# Minibinder mutations at the Pai 1 interface

A phenylalanine on a helix of the target lay at the heart of this site, where the second and third helices of a 64-residue minibinder met it. The target was the bacterial protease synthase and sporulation negative regulatory protein Pai 1. All structures and effects on binding described here were computed by a prediction model, and none was measured in a laboratory.

Target sequence: MIWQPFSMTDLMRICPVGPEDLPVLRDLAEATFLDTFSSQNAPQDVSAYTSVAFDMDKVRAEYENPHSRFYFARTGSDIAGYLKLNTGPAQTEQNLENAMEIERIYATRAFQGRGVGKRLMATALEAAQEAGVDWVWLGVWEHNQKAIAFYAHQGFEPFGRHSFRLGDDVQIDVMMRKKIAQD

Starting binder: DEEIDFLLKMSRFHLRHGEFQPTFRYAIRAFRLAQEAGDRERLRQASEVFDALHKRVRQANGVQ

Co-folded model of the target and the binder:
């Protein structure tokens, strides 16, 4: 099979994650970390973290939550991105009635700039429509201006802020939402 | 102890400012010292920093 690098959307499939895919989900999380840190840090430091960090019991527990949905964007044997959606009690915040949360939406490094995020967003909005929710929402790091601009272009608007504490430090997300048409 | 607490404090400071490489370096040094000391609470604190770091890295690689 011959790849043509100038159009990925024709070859991309959005697939629900199955239980046999859990090792792939864990490996994707590890690869994301390695892509960022392995070239600038001692291999022994990287391996000290990765040897304990990517716990299959945690991955399985998240997957088995009946109010969470997981998808891959696949192209051939490659994973181009993934998406995690939550409803009901699985949502990380209870800030909107009748809503679906986009908790994770991510293009892998090799597939950035190729429309993966837009395709995953379309999947999320379709799932929200099918579920009959009034809102889709997400939290986004306050300093991630590119993602905030992307979400605004998709019709999301800010509606609040969420803070969470790490020791004495406070981390802030901008909360953004989009109304879902039910007619 | 005080050294591990300082390293954790520095890692969280760098994370708040979006400086991922220093975040990792301070957090992993805190993690390794806590591991050597058998200090489960400070291991938990280092793990919290790693979890937050990983979240921000995924967000930075993003939706483009």
């Amino acid at each position: 099979m011959i790849w043509q690098p100038f159009s990925m959307t024709d070859l991309m499939r959005i697939c629900p994650v199955g239980p046999e895919d859990l090792p792939v989900l864990r490996d994707l999380a590890e690869a994301t970390f390695l892509d960022t840190f392995s070239s600038q840090n001692a291999p022994q430091d990287v391996s000290a973290y990765t040897s304990v960090a990517f716990d299959m019991d945690k991955v399985r527990a998240e997957y088995e939550n009946p109010h969470s949905r997981f998808y891959f964007a696949r192209t051939g044997s490659d994973i181009a991105g993934y998406l995690k959606l939550n409803t009901g009690p699985a949502q990380t915040e209870q800030n909107l009635e009748n809503a679906m949360e986009i908790e994770r939406i991510y293009a892998t490094r090799a597939f950035q700039g190729r429309g993966v995020g837009k395709r995953l967003m379309a999947t999320a909005l379709e799932a929200a429509q099918e579920a009959g929710v009034d809102w889709v929402w997400l939290g986004v790091w306050e300093h991630n201006q590119k993602a905030i601009a992307f979400y605004a272009h998709q019709g999301f608007e800010p509606f609040g802020r969420h803070s969470f504490r790490l020791g004495d430090d406070v981390q802030i997300d901008v909360m953004m939402r989009k109304k879902i048409a039910q007619d | 102890d005080e050294e591990i607490d300082f390293l954790l404090k520095m890692s969280r400071f760098h994370l708040r400012h979006g400086e991922f490489q220093p975040t990792f370096r301070y957090a992993i040094r805190a993690f390794r010292l806590a591991q050597e000391a058998g200090d489960r609470e400070r291991l938990r604190q280092a793990s919290e920093v790693f979890d937050a770091l990983h979240k921000r890295v995924r967000q930075a690689n993003g939706v483009q």

Each step mutated the parent sequence, meaning the best binder up to that point.

## Helix 2 and the C-terminal tail

In step 1, Ile28Leu/Phe31Leu was predicted to be a wash. Binder Leu28 still lay against target Asp45 but lost Tyr49, and Leu31 gave up the phenylalanine's contact with target Val52. These contacts apparently contributed little, and the parent was kept.

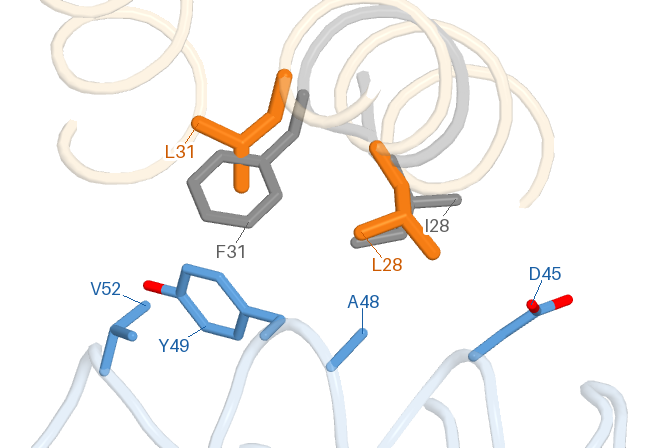
Ile28Leu/Phe31Leu near target Asp45, Tyr49 and Val52, with old side chains in gray, new ones in orange and target residues in blue. Throughout, dashed lines are the polar contacts of just the one model drawn; the text counts only contacts that most of the models share.

With Arg58Ser/Val63Leu introduced in step 2, the modelled affinity held steady. Serine removed a positive charge from beside target Arg104, but also most of the packing there, so the effects may have cancelled. In the binder's tail, Leu63 added target Ala147 to its contacts with Ile105, Phe150 and Tyr151.

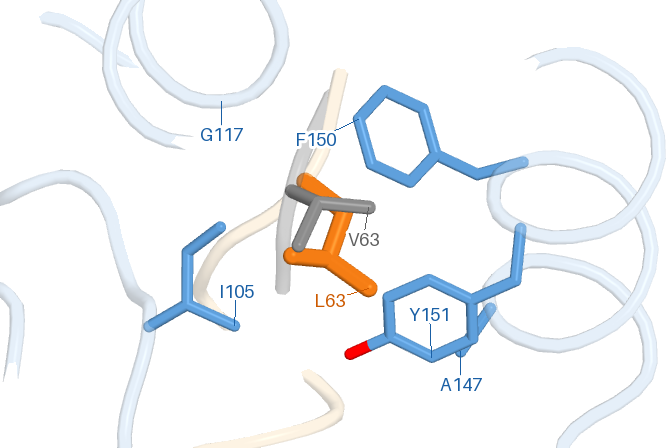
Val63Leu among target Ile105, Ala147, Phe150 and Tyr151.

The Phe24Tyr/Arg32Lys variant of step 3 was no different from the parent in predicted binding. Binder Tyr24 stayed against target Phe33 and Phe37, trading contact with Asp45 for a hydrogen bond to the Val46 backbone. Lysine preserved the salt bridge to target Asp45, so both mutations were conservative.

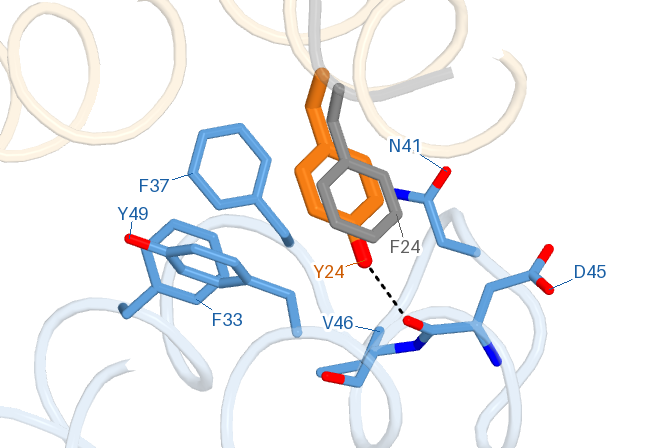
Phe24Tyr with target Phe33, Phe37, Asn41 and Val46.

For Phe31Gln/Phe50Met in step 4, the computed verdict was about the same binding. Glutamine left target Val52 and only grazed Ala48 and Tyr49. On helix 3, methionine took over the packing against target Tyr49, suggesting that binder position 50 did not need a ring.

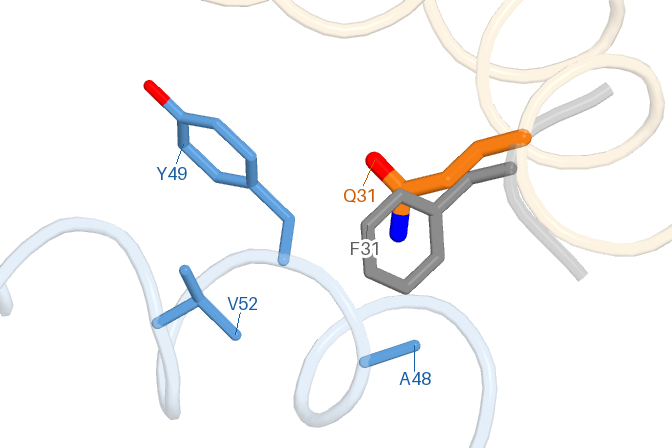
Phe31Gln beside target Ala48, Tyr49 and Val52.

Step 5, Phe31Val/Val63Tyr, came out even in the predictions. Binder Val31 made no lasting contact, while Tyr63 kept target Phe150 and exchanged Ile105 and Tyr151 for Lys146 and Ala147. The tail seemed able to accommodate a larger side chain without profiting from it.

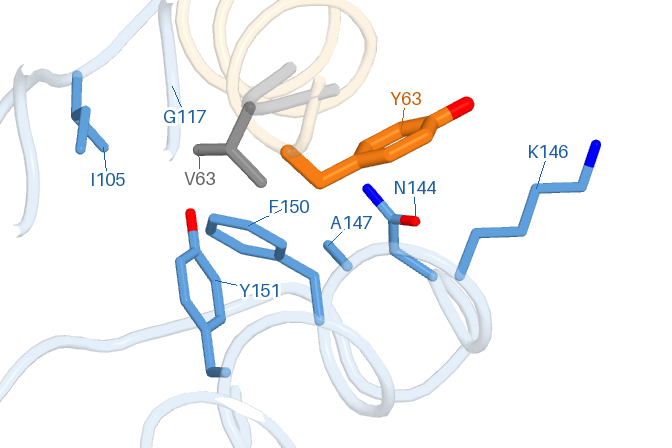
Val63Tyr near target Lys146, Ala147 and Phe150.

## The target strands around Trp141 and Leu166

With Phe20Tyr/Val49Lys in step 6, the predicted affinity fell. Binder Tyr20 kept target Phe37 and reached Trp141, and Lys49 met target Leu166 where valine had made no stable contact. Elsewhere, binder Arg25 lost its hydrogen bond to target Asn41. Placing a hydroxyl and a charge beside hydrophobic residues may have been costly, though neither mutation was tested alone. The starting binder remained the parent.

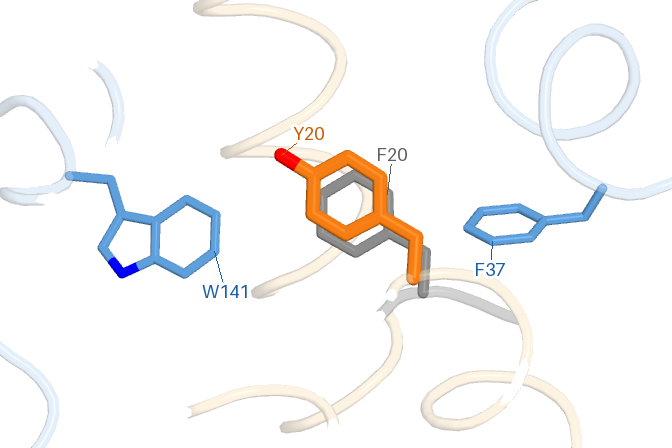
Phe20Tyr with target Phe37 and Trp141.

The Ile28Gly/Ala52Val variant of step 7 was a stronger predicted binder than the parent. Binder Ala52 had only brushed target Leu166, whereas valine packed against Phe164, Leu166 and Gln171, plausibly filling space on a largely hydrophobic patch. Glycine gave up the isoleucine's packing, but binder Phe31 and Arg32 gained target Ala48 and Gln44 respectively, perhaps because helix 2 could settle closer. Either mutation could have been responsible, and both were carried forward.

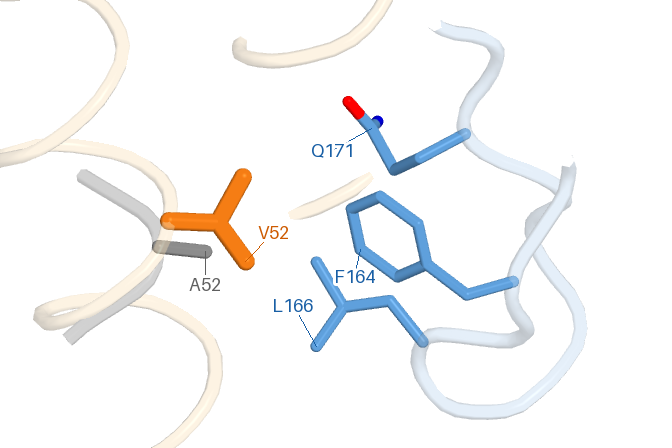
Ala52Val against target Phe164, Leu166 and Gln171.

## Helix 3 and the target's aromatic residues

Phe50His/Val63Thr, in step 8, was modelled to bind about as well as the new parent. Binder Phe50 had by now been touching target Phe33 as well as Tyr49, and histidine kept only Tyr49. Threonine retained target Ala147 and Phe150 but lost Lys146 and Tyr151. Both positions seemed to tolerate some polarity.

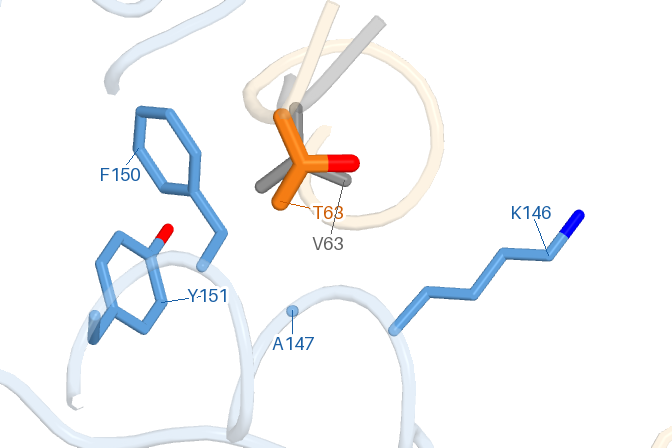
Val63Thr beside target Lys146, Ala147, Phe150 and Tyr151.

In step 9, Phe50Leu/Ala60Leu was a predicted improvement, and the pair entered the parent sequence. Binder Leu50 kept target Tyr49 and lost Phe33, while Leu60 skimmed target Asn144 just as alanine had. The contacts did not explain the gain. Leucine suits helices and may have helped the binder's own packing, but that was conjecture.

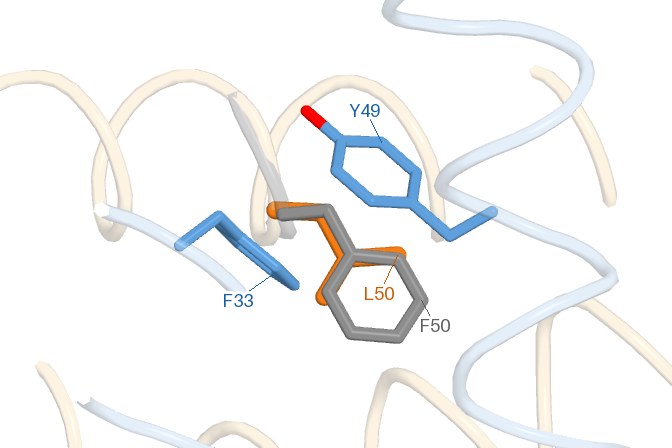
Phe50Leu with target Phe33 and Tyr49.

With Glu48Tyr/Val57Met introduced in step 10, the computed affinity stayed level. Tyrosine rested on target Leu166 as glutamate had, and methionine added target Phe33 to the valine's contacts with Thr36 and Phe37. Losses elsewhere, including that between binder Phe20 and target Trp141, may have offset the extra reach.

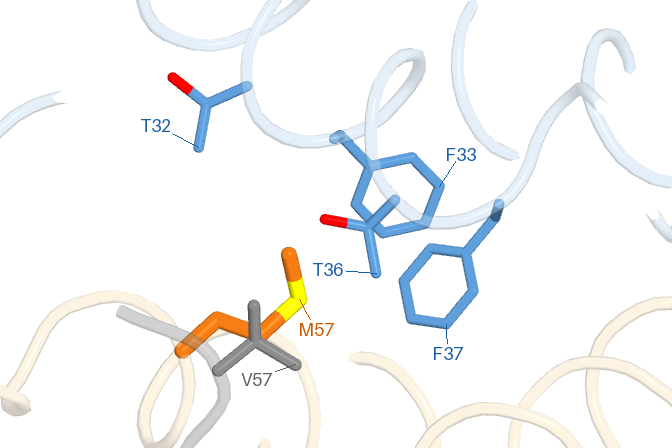
Val57Met against target Phe33, Thr36 and Phe37.

## Helix 1 and the tip of the tail

The Arg12Tyr/Gln64Tyr variant of step 11 matched the parent in predicted binding. Binder Tyr12 still covered target Leu166, Gly167 and Asp169, without the arginine's hydrogen bond to the Leu166 backbone. Binder Tyr64 replaced a loosely engaged glutamine, packing against target Lys146 and forming a backbone hydrogen bond with Gly113. The pair was not kept.

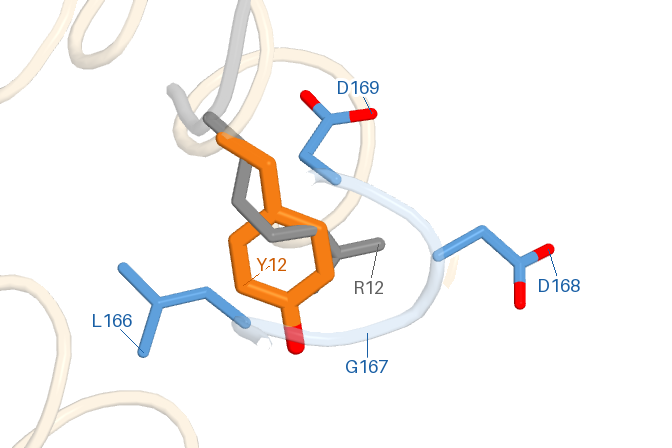
Arg12Tyr along target Leu166, Gly167 and Asp169.

## The surfaces around target Phe33, Asp45 and Arg104

For Phe24Val/Arg58Lys in step 12, the prediction was weaker binding. Binder Phe24 had spanned target Phe33, Phe37, Asn41, Asp45 and Val46, but valine reached only Phe37 and Asn41. Lysine kept target Tyr106 and no longer touched Arg104. Loss of the broad aromatic packing seemed the likelier cause, although the mutations were not separated.

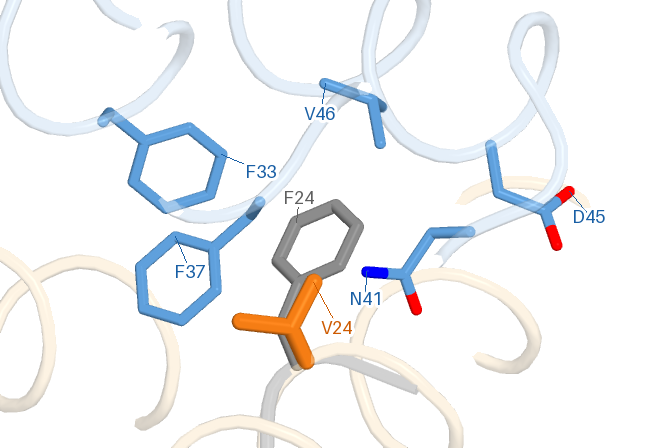
Phe24Val among target Phe33, Phe37, Asn41, Asp45 and Val46.

Step 13, Ser47Gly/Arg58Glu, was an improvement in the model. Binder Arg58 had held a positive charge near target Arg104. Glutamate made a salt bridge there instead and still packed against Arg104 and Tyr106. Binder Gly47 came lightly against target Tyr49, where serine had made no consistent contact, and binder Lys55 lost its salt bridge to target Asp173. Turning repulsion into attraction was the most plausible explanation, though glycine may have contributed. Both mutations joined the parent.

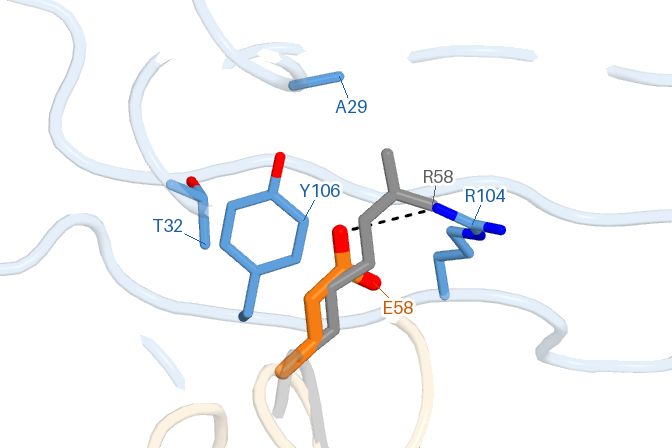
Arg58Glu with target Arg104 and Tyr106.

With Phe24Tyr/Gly28His in step 14, the predicted affinity fell sharply. Tyrosine kept most of the phenylalanine's contacts. Histidine pressed against target Asp45 and Val46 and hydrogen-bonded to the Asp45 backbone, where glycine had hardly made contact. Meanwhile, binder Gln21 lost its hydrogen bond to target Asn41, Arg29 its salt bridge to target Asp45, and Arg32 its contact with target Gln44.

Since Phe24Tyr had been tolerated in step 3, the histidine ring may have wedged helix 2 out of position. That earlier parent was different, however, so a joint effect remained possible.

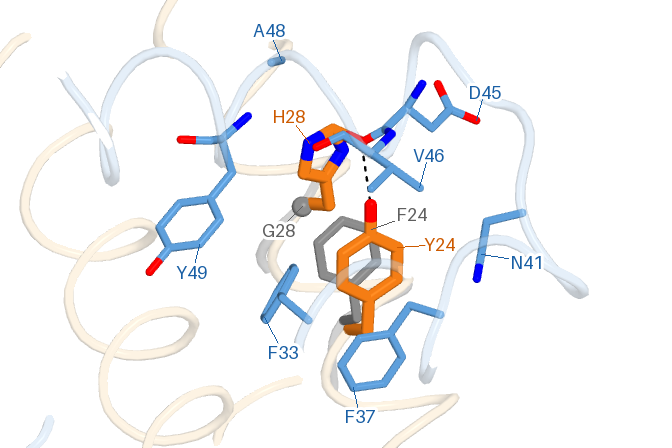
Phe24Tyr/Gly28His near target Phe33, Phe37, Asp45 and Val46.

## The target's glycine-rich loop and helical rim

Arg29Tyr/Gln64Asp, in step 15, was expected to bind about the same as the parent. Tyrosine forfeited the salt bridge to target Asp45. Aspartate left target Lys146 and hydrogen-bonded to the backbone of Gly115, Val116 and Gly117, at the start of a helix, a setting that generally suits a carboxylate. The gain and loss may have balanced.

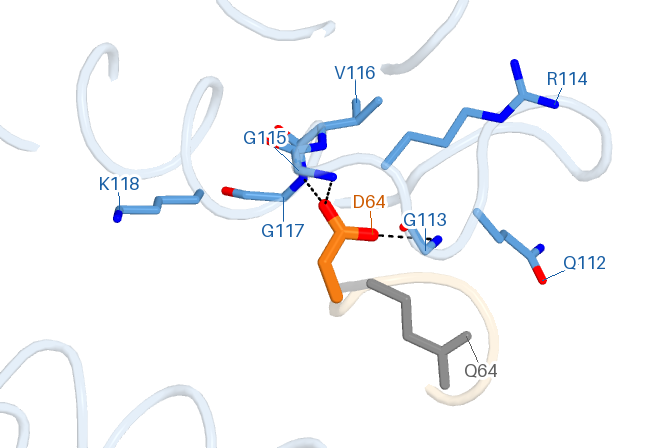
Gln64Asp beside target Gly113, Gly115, Val116 and Gly117.

The Arg29His/His54Ser variant of step 16 was indistinguishable from the parent in modelled binding. Binder His29 lost the salt bridge to target Asp45, and Ser54 kept target Phe33 but no longer reached target Phe54. Neither interaction appeared essential, and the parent stood.

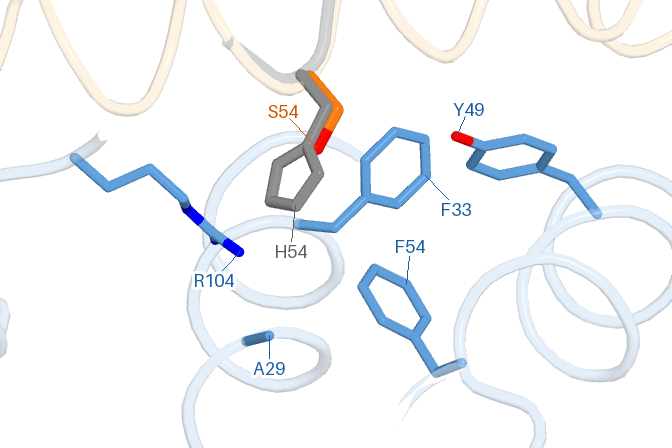
His54Ser with target Phe33 and Phe54.

## The whole interface

The best design came from step 13 and ranked far above the start, with a confidently predicted interface. It carried Ile28Gly/Ser47Gly/Phe50Leu/Ala52Val/Arg58Glu/Ala60Leu.

Final binder: DEEIDFLLKMSRFHLRHGEFQPTFRYAGRAFRLAQEAGDRERLRQAGEVLDVLHKRVEQLNGVQ

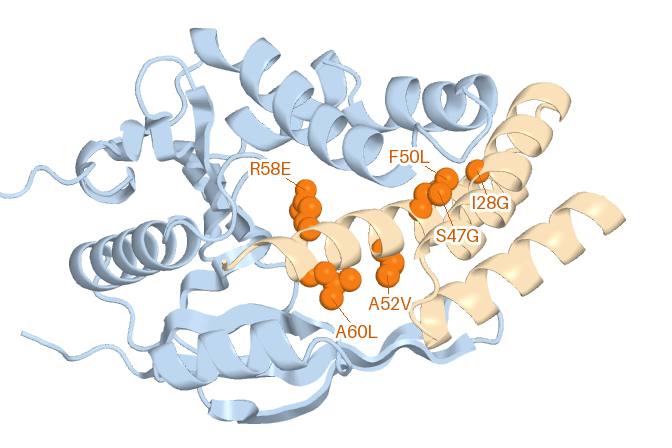
The final complex, with the target in pale blue, the binder in pale orange and side chains that differ from the start as orange spheres.

The predictions favored an aromatic ring at binder position 24 against target Phe33 and Phe37, with binder Phe20, Leu53 and Val57 also gathered around Phe37. They favored a small branched hydrophobic residue at 52 facing target Phe164 and Leu166, together with glycine at 28. They also favored glutamate at 58 opposite target Arg104, together with glycine at 47, and leucines at 50 and 60. Each of these gains belonged to a pair of mutations.

Binder positions 29, 31, 63 and 64 accepted varied side chains with little computed effect. The combinations to avoid were a small residue at 24 with lysine at 58, added polarity at 20 and 49, and above all histidine at 28 alongside tyrosine at 24.